Biochemist: The target is UPF0235 protein OCAR_4310/OCA5_c02140.

Target sequence: MTDPWRYATHGVMVAVRVTPRGGRDAVDGIEMLANGKSVVKVRVRVAAEGGEANRAVTELFAGLLRVPKSKVKVASGVTSRIKQIAIEGDPKQLGEALKAATSIES

Starting binder: GQEEEEDPDEDDDEDQESYAEQFFEYLQQAEEAMKRIIEERSKNMSEEERRKLEARVGRIAHRAWNVFWAFLKLMNEAQ

A model of the two together, with the target as the first chain:
């Protein structure tokens, strides 16, 4: 199983699928796509359009990974439910936090 | 379920890389190349010379990644 994130010296790039109007902002684990790639499943309370979904996603990851909001950016998919989220920080710590947040069987 | 219409995979952009993703990947490849160059050159260096080279290359990589993150910030503000 391939993690849905890629490591860099100063951060990670995370593939996510965003479900709007999901009741609360949350990470729901990892989903395998038909093409063999995986994504982090994310729910946000807001509608998909406008900047609110992107802001909700970036704030969610900032909280989960304990990094400042300014270190979390949408790198691609600004208007798409499939997004790439770039997160600046220590890649080892970020990767461990992502594994914890996505592999917990709640 | 109407499955008779062949619905082409409209998620073709799932494999599409944005310019930001390409930039990220190019930086990763550049770092890999620099690591390989350092490994080859450091075989003939003292440990002090190797440490100094690694530190200088690390500072260059750090600056390059800072440019990338700043560029992403600009792109997100423009949208």
């Amino acid at each position: 199983m391939t993690d849905p994130w890629r490591y860099a010296t100063h951060g990670v790039m995370v593939a996510v699928r965003v479900t709007p109007r999901g009741g609360r902002d949350a990470v729901d684990g990892i989903e395998m796509l038909a093409n063999g790639k995986s994504v982090v499943k994310v729910r946000v309370r807001v509608a998909a359009e406008g900047g609110e979904a992107n802001r909700a996603v970036t704030e969610l990851f900032a909280g989960l990974l304990r990094v400042p909001k300014s270190k979390v950016k949408v790198a691609s998919g600004v208007t798409s439910r499939i997004k790439q989220i770039a997160i600046e920080g220590d890649p080892k710590q970020l990767g461990e936090a992502l594994k914890a947040a996505t592999s917990i069987e709640s | 379920g109407q499955e008779e219409e062949e619905d082409p995979d409209e998620d073709d952009d799932e494999d599409q890389e944005s310019y930001a993703e390409q930039f990220f990947e190019y930086l990763q490849q550049a770092e890999e190349a620099m690591k390989r160059i350092i490994e080859e050159r450091s075989k003939n260096m003292s440990e002090e010379e190797r440490r100094k080279l690694e530190a200088r290359v690390g500072r260059i990589a750090h600056r390059a990644w800072n440019v990338f993150w700043a560029f992403l910030k600009l792109m997100n503000e423009a949208q």

Structural biologist: All structures and binding outcomes here are computed rather than measured.

Biochemist: What happens to binding in the M75->I variant?

Structural biologist: It likely stays put. This edit puts a branched hydrophobic residue in the binder's second helix, but neither version has a reliable pose to interpret. The starting design remains the baseline.

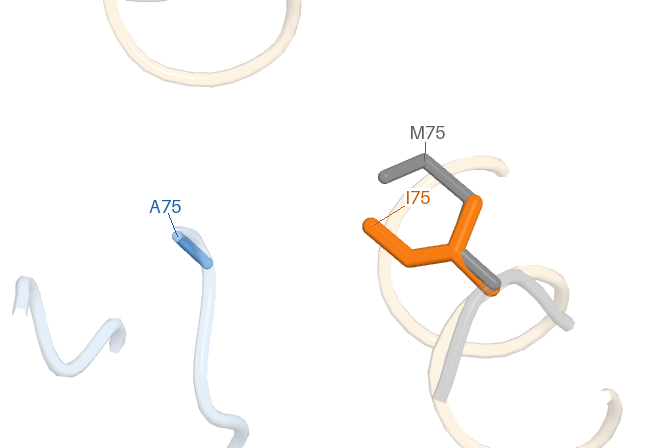
M75->I near target A75, with the old side chain gray, the new one orange and target residues blue. Each close-up shows one of several predicted models, with close polar atoms joined by dashes; the description keeps to bonds found in a majority of the models.

Biochemist: Does G58->H push affinity up or down?

Structural biologist: Neither direction, the predictions suggest. Histidine adds a side chain to the second helix but finds no consistent target contact. Glycine stays.

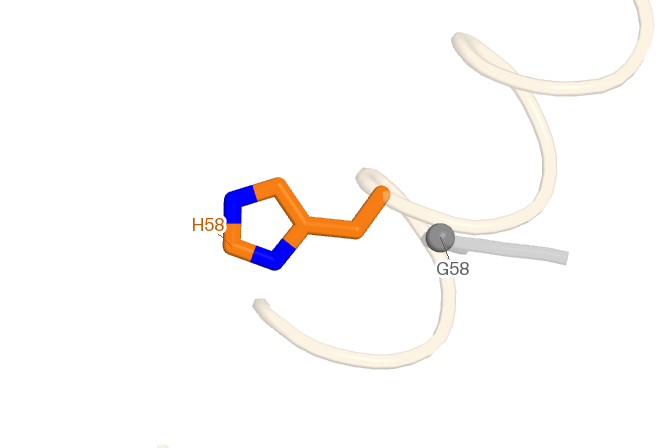
G58->H, with no target residue close enough to draw.

Biochemist: Does F24->T/W69->Y improve binding, or is it a liability?

Structural biologist: It's a predicted liability, so we drop it. Each helix loses some aromatic bulk, but without a trustworthy pose, contacts can't explain the decline.

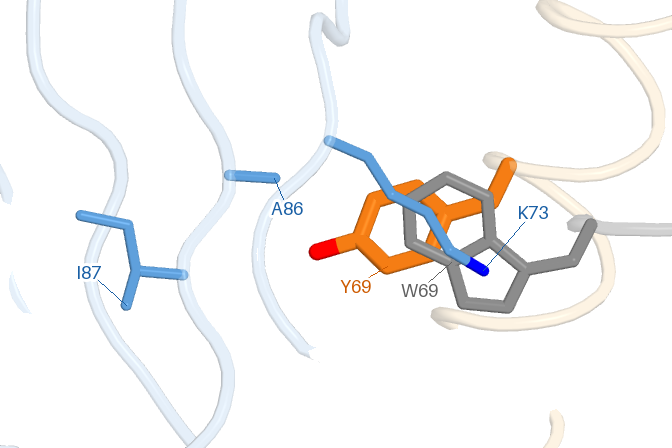
W69->Y near target K73, A86 and I87, with the old binder overlaid on the new pose.

Biochemist: Does L72->A make the binder stick better?

Structural biologist: No, predicted binding stays roughly where it was. The second helix loses hydrophobic surface, and its placement remains uncertain. Leucine stays.

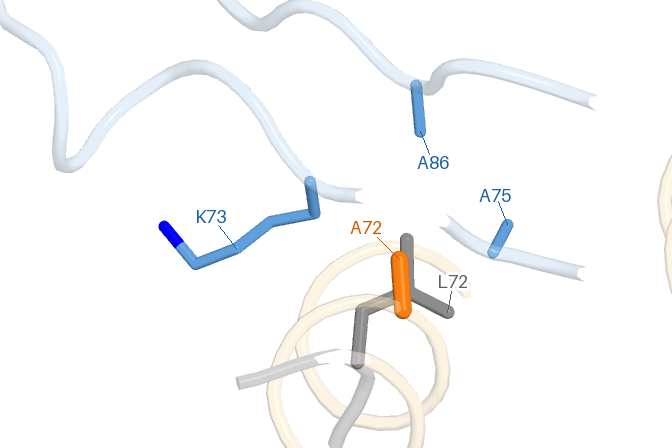
L72->A near target K73, A75 and A86.

Biochemist: Would the F24->Y/W65->I variant lose grip on the target?

Structural biologist: No, its expected grip is about the same. Adding a hydroxyl on the first helix and removing an aromatic side chain from the second yields no convincing pose. Neither edit is kept.

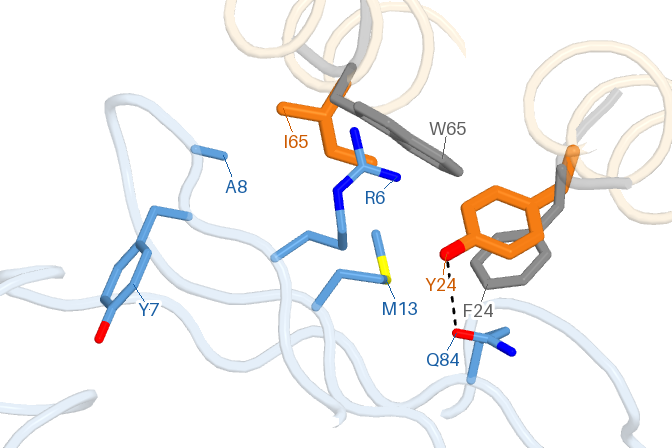
F24->Y/W65->I near target R6, Y7, A8, M13 and Q84, with the old binder overlaid on the new pose.

Biochemist: What happens to binding with N76->A?

Structural biologist: It likely changes little. Alanine suits a helix and removes a polar amide near the binder's end, but the docking stays unresolved. The baseline stands.

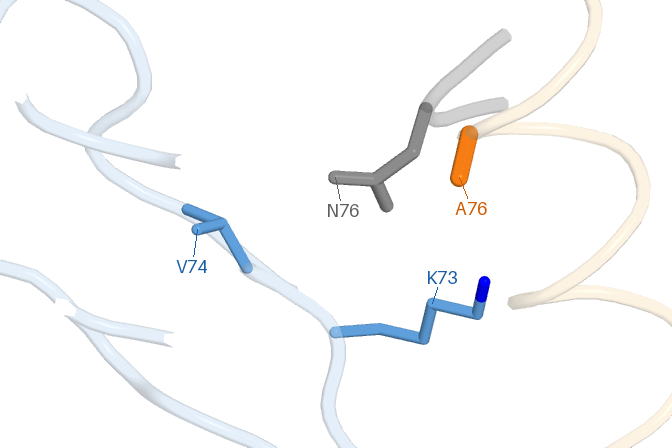
N76->A near target K73 and V74.

Biochemist: Does E17->Y/F24->K move affinity up or down?

Structural biologist: Down, in the prediction, so both are discarded. The first helix becomes more positive and its aromatic ring moves, but there are no dependable contacts to say why that hurts.

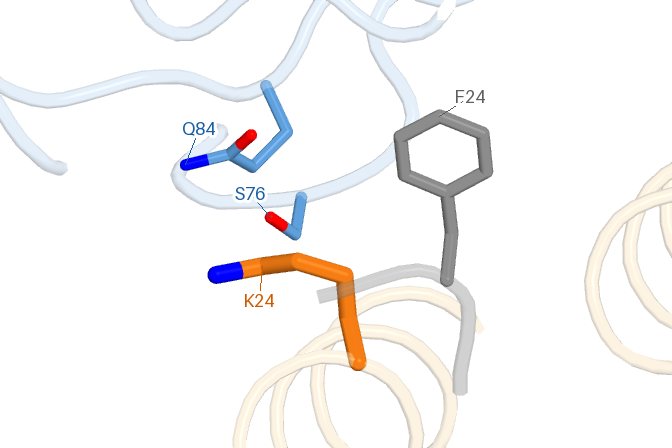
F24->K near target S76 and Q84, with the old binder overlaid on the new pose.

Biochemist: Is N66->S an improvement or a liability?

Structural biologist: Neither; it's predicted to be neutral. A smaller polar residue in the second helix leaves the pose undetermined. Asparagine stays.

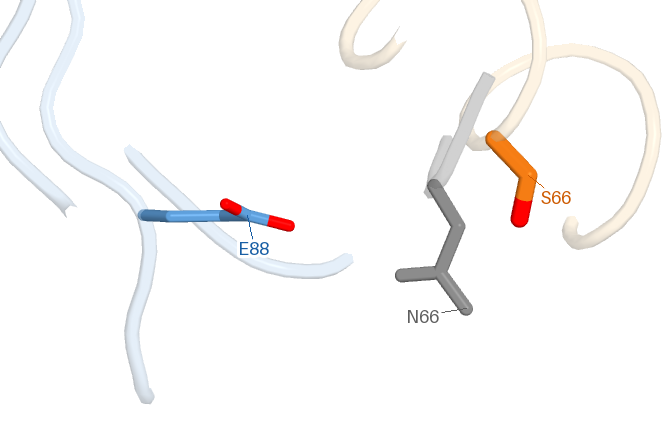
N66->S near target E88.

Biochemist: Does E21->M/H62->K help the binder stick?

Structural biologist: Yes, it improves predicted binding, and a credible pose appears. On the first helix, M21 rests against the target's strand residues M13 and Q84, a patch that plausibly suits a nonpolar chain better than a carboxylate. On the second, K62 only grazes target H10. The credit can't be divided, and both enter the baseline.

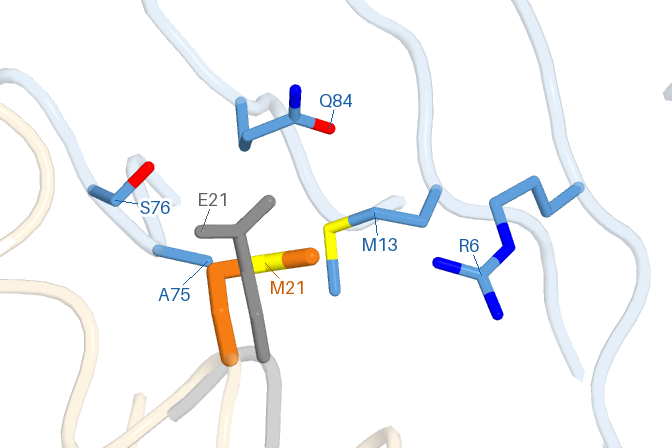
E21->M near target R6, M13, A75, S76 and Q84.

Biochemist: Would W69->M loosen the grip?

Structural biologist: No, the modelled grip tightens greatly. The tryptophan lies against target G11, A86, I87 and E88, whereas methionine meets target K71 and K73, whose long stems offer nonpolar surface.

The pose shifts, costing the contacts of binder A20 with target A75 and binder W65 with target T9. In exchange, binder E17 hydrogen-bonds to the target's V78 backbone, while binder E31 touches target A8 and bonds to the T9 backbone. I infer that the slimmer, flexible side chain lets both helices seat better. This becomes the baseline.

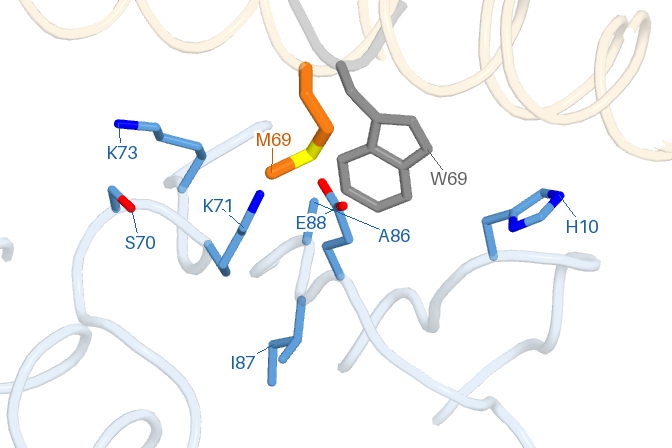
W69->M near target K71, K73, A86, I87 and E88.

Biochemist: What becomes of binding with E17->N/M21->Q?

Structural biologist: It likely goes down. Binder E17 lies against target S76 and hydrogen-bonds to the loop backbone at G77 and V78, while the shorter asparagine holds no lasting contact. Binder Q21 keeps target Q84 but gives up methionine's packing with M13 and S76. The pose moves, and binder F68 also leaves target M13. Either edit could be responsible, and neither is kept.

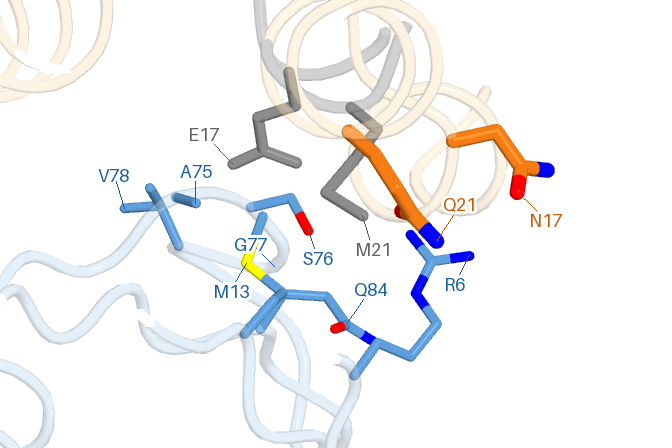
E17->N/M21->Q near target M13, S76, G77, V78 and Q84.

Biochemist: Which way does A61->L/L72->Y push affinity?

Structural biologist: Far down, by prediction. Binder L61 brushes target T9 and H10, where alanine brushes only H10, and binder Y72 meets target K73 and A75 just as leucine does. Yet the pose shifts, and binder E17 loses its hold on the target's S76 to V78 stretch. Extra bulk at either site may displace the binder. The baseline stands.

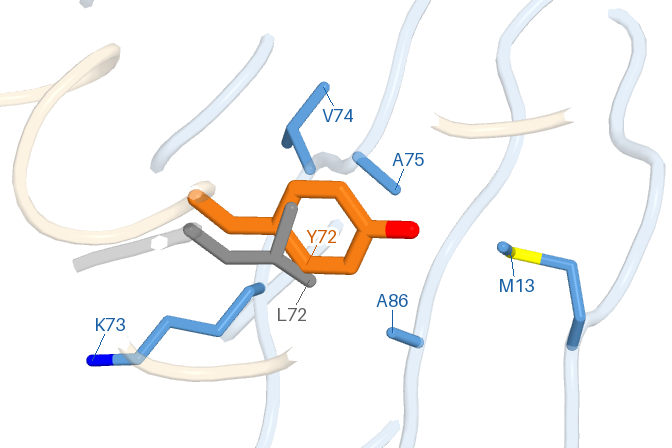
L72->Y near target M13, K73, V74, A75 and A86.

Biochemist: Is M21->N a help or a liability?

Structural biologist: A liability, as modelled. Asparagine hydrogen-bonds to target R6 but abandons methionine's packing with target M13, S76 and Q84. Binder E17 also loses its bonds to the loop backbone. This lone edit suggests the site wants a long nonpolar chain more than a polar bond. Methionine stays.

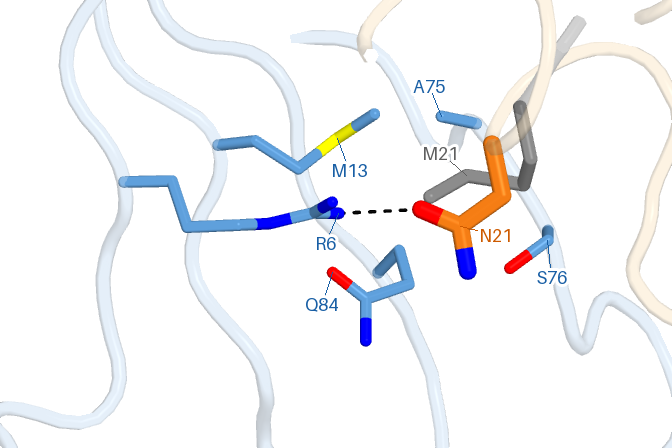
M21->N near target R6, M13, A75, S76 and Q84.

Biochemist: Does E25->Y make the binder stick better?

Structural biologist: No, it makes predicted binding worse. E25, on the first helix, forms a salt bridge with target R6, while tyrosine finds no stable partner. Binder E17's loop bonds and binder M21's contact with target S76 also go, so the charge pair may steady this whole helix. Glutamate stays.

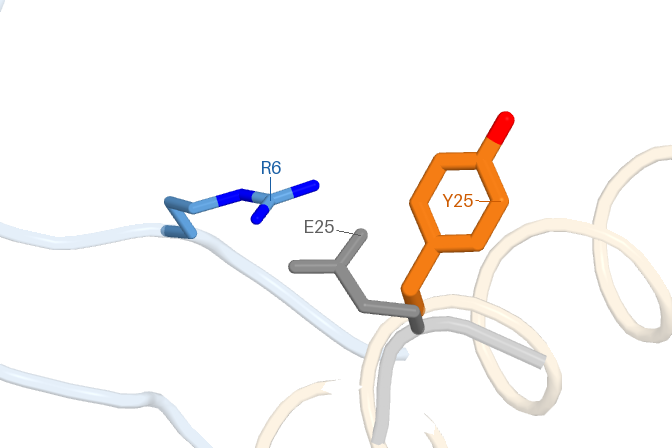
E25->Y near target R6.

Biochemist: Would E31->D/G58->H cost the binder its grip?

Structural biologist: No, its grip is expected to tighten. Binder D31 gives up glutamate's contact with target A8, but still nestles against T9 and hydrogen-bonds to its side chain and backbone. Binder H58 makes a backbone hydrogen bond with target H10, which glycine only skims.

The pair may hold this loop more snugly. G58->H alone is neutral in the poorly docked starting design, which can't tell us which edit matters here. Both join the baseline.

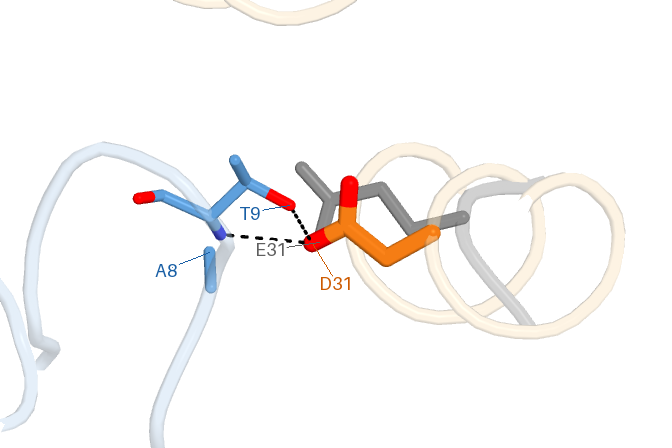
E31->D near target A8 and T9.

Biochemist: What happens to binding in the L72->A/K73->S variant?

Structural biologist: It likely drops. Binder L72 spans target K73 and A75, but alanine reaches only A75. The binder's own residue 73 touches target K73 as either lysine or serine. The pose shifts, bringing binder D13 into a salt bridge with target R17 but pulling binder E17 off its loop. Neither edit is kept.

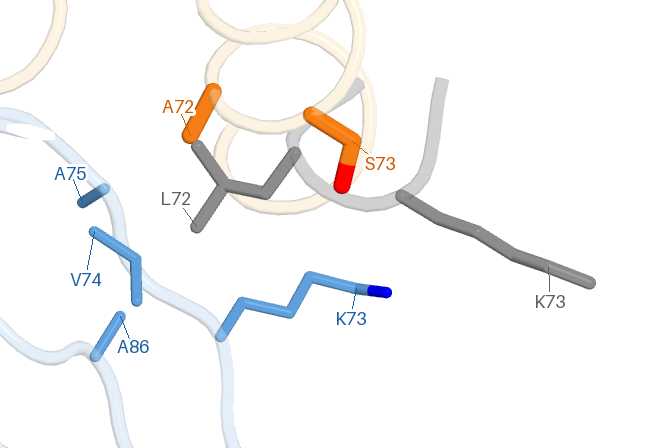
L72->A/K73->S near target K73, V74, A75 and A86.

Biochemist: Does R51->K/K73->S send affinity up or down?

Structural biologist: Neither, the prediction indicates. Binder position 51 has no persistent target contact either way, and binder S73 replaces packing against target K73 with a hydrogen bond. Serine seems tolerated, which points toward L72->A in the previous trial. The baseline is unchanged.

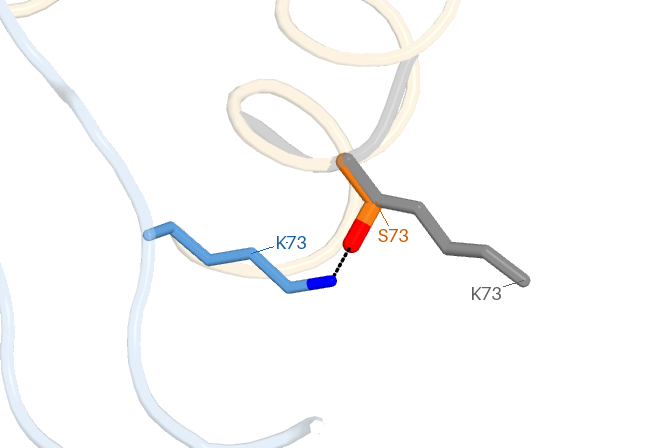
K73->S near target K73.

Biochemist: Does A61->S/L72->A improve binding, or is it a liability?

Structural biologist: It's a computed liability. Binder S61 trades alanine's packing on target T9 for a hydrogen bond to H10. Binder A72 again misses target K73, the pose shifts, and binder E17 lets go of its loop. The recurring pattern implicates the missing leucine, though L72->A is never tried alone in a well-docked design. We keep neither.

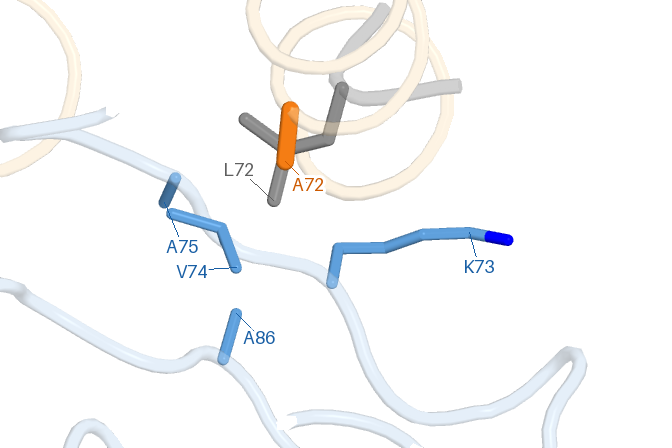
L72->A near target K73, V74, A75 and A86.

Biochemist: Which design is best overall?

Structural biologist: The one carrying E21->M/E31->D/G58->H/H62->K/W69->M. It has a confident modelled interface and is predicted to bind far better than the start.

Final binder: GQEEEEDPDEDDDEDQESYAMQFFEYLQQADEAMKRIIEERSKNMSEEERRKLEARVHRIAKRAWNVFMAFLKLMNEAQ

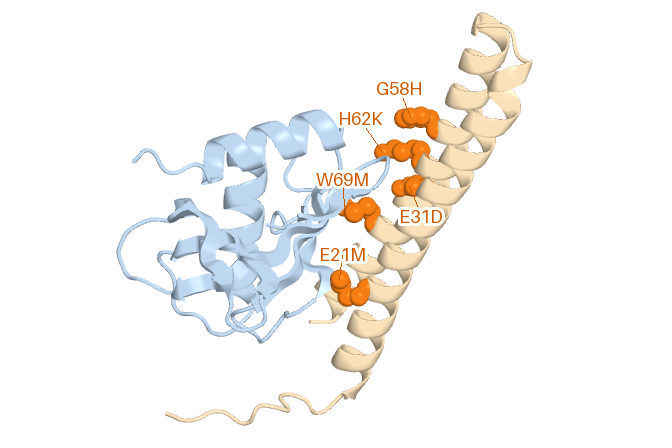
The final complex, with the target pale blue, the binder pale orange and side chains that differ from the start as orange spheres.

Biochemist: What does this target want from a binder?

Structural biologist: The predictions favor two helices laid across its strands and held at the flanking loops. On the first helix, they favor long, nonpolar M21 against target M13, with acidic residues around it: E17 for the target's G77 and V78 backbone, E25 for R6, and D31 for T9.

On the second, they favor flexible M69 against target K71 and K73, medium-sized hydrophobic L72 over K73 and A75, and probably small A61 beside T9. Binder H58 and K62 engage target H10, and K62 also pairs with E88. The binder's aromatic F24, W65 and F68 cover the strands around target A8, G11 and M13, though no trial isolates their value.

The predictions argue against tryptophan at binder position 69, short polar residues at 21 and losing the charge at 25. Less certainly, they disfavor shrinking or enlarging 72, or enlarging 61. Once the binder is well docked, every predicted setback breaks E17's hydrogen bonds to the target's loop, so those are worth watching even after a distant edit.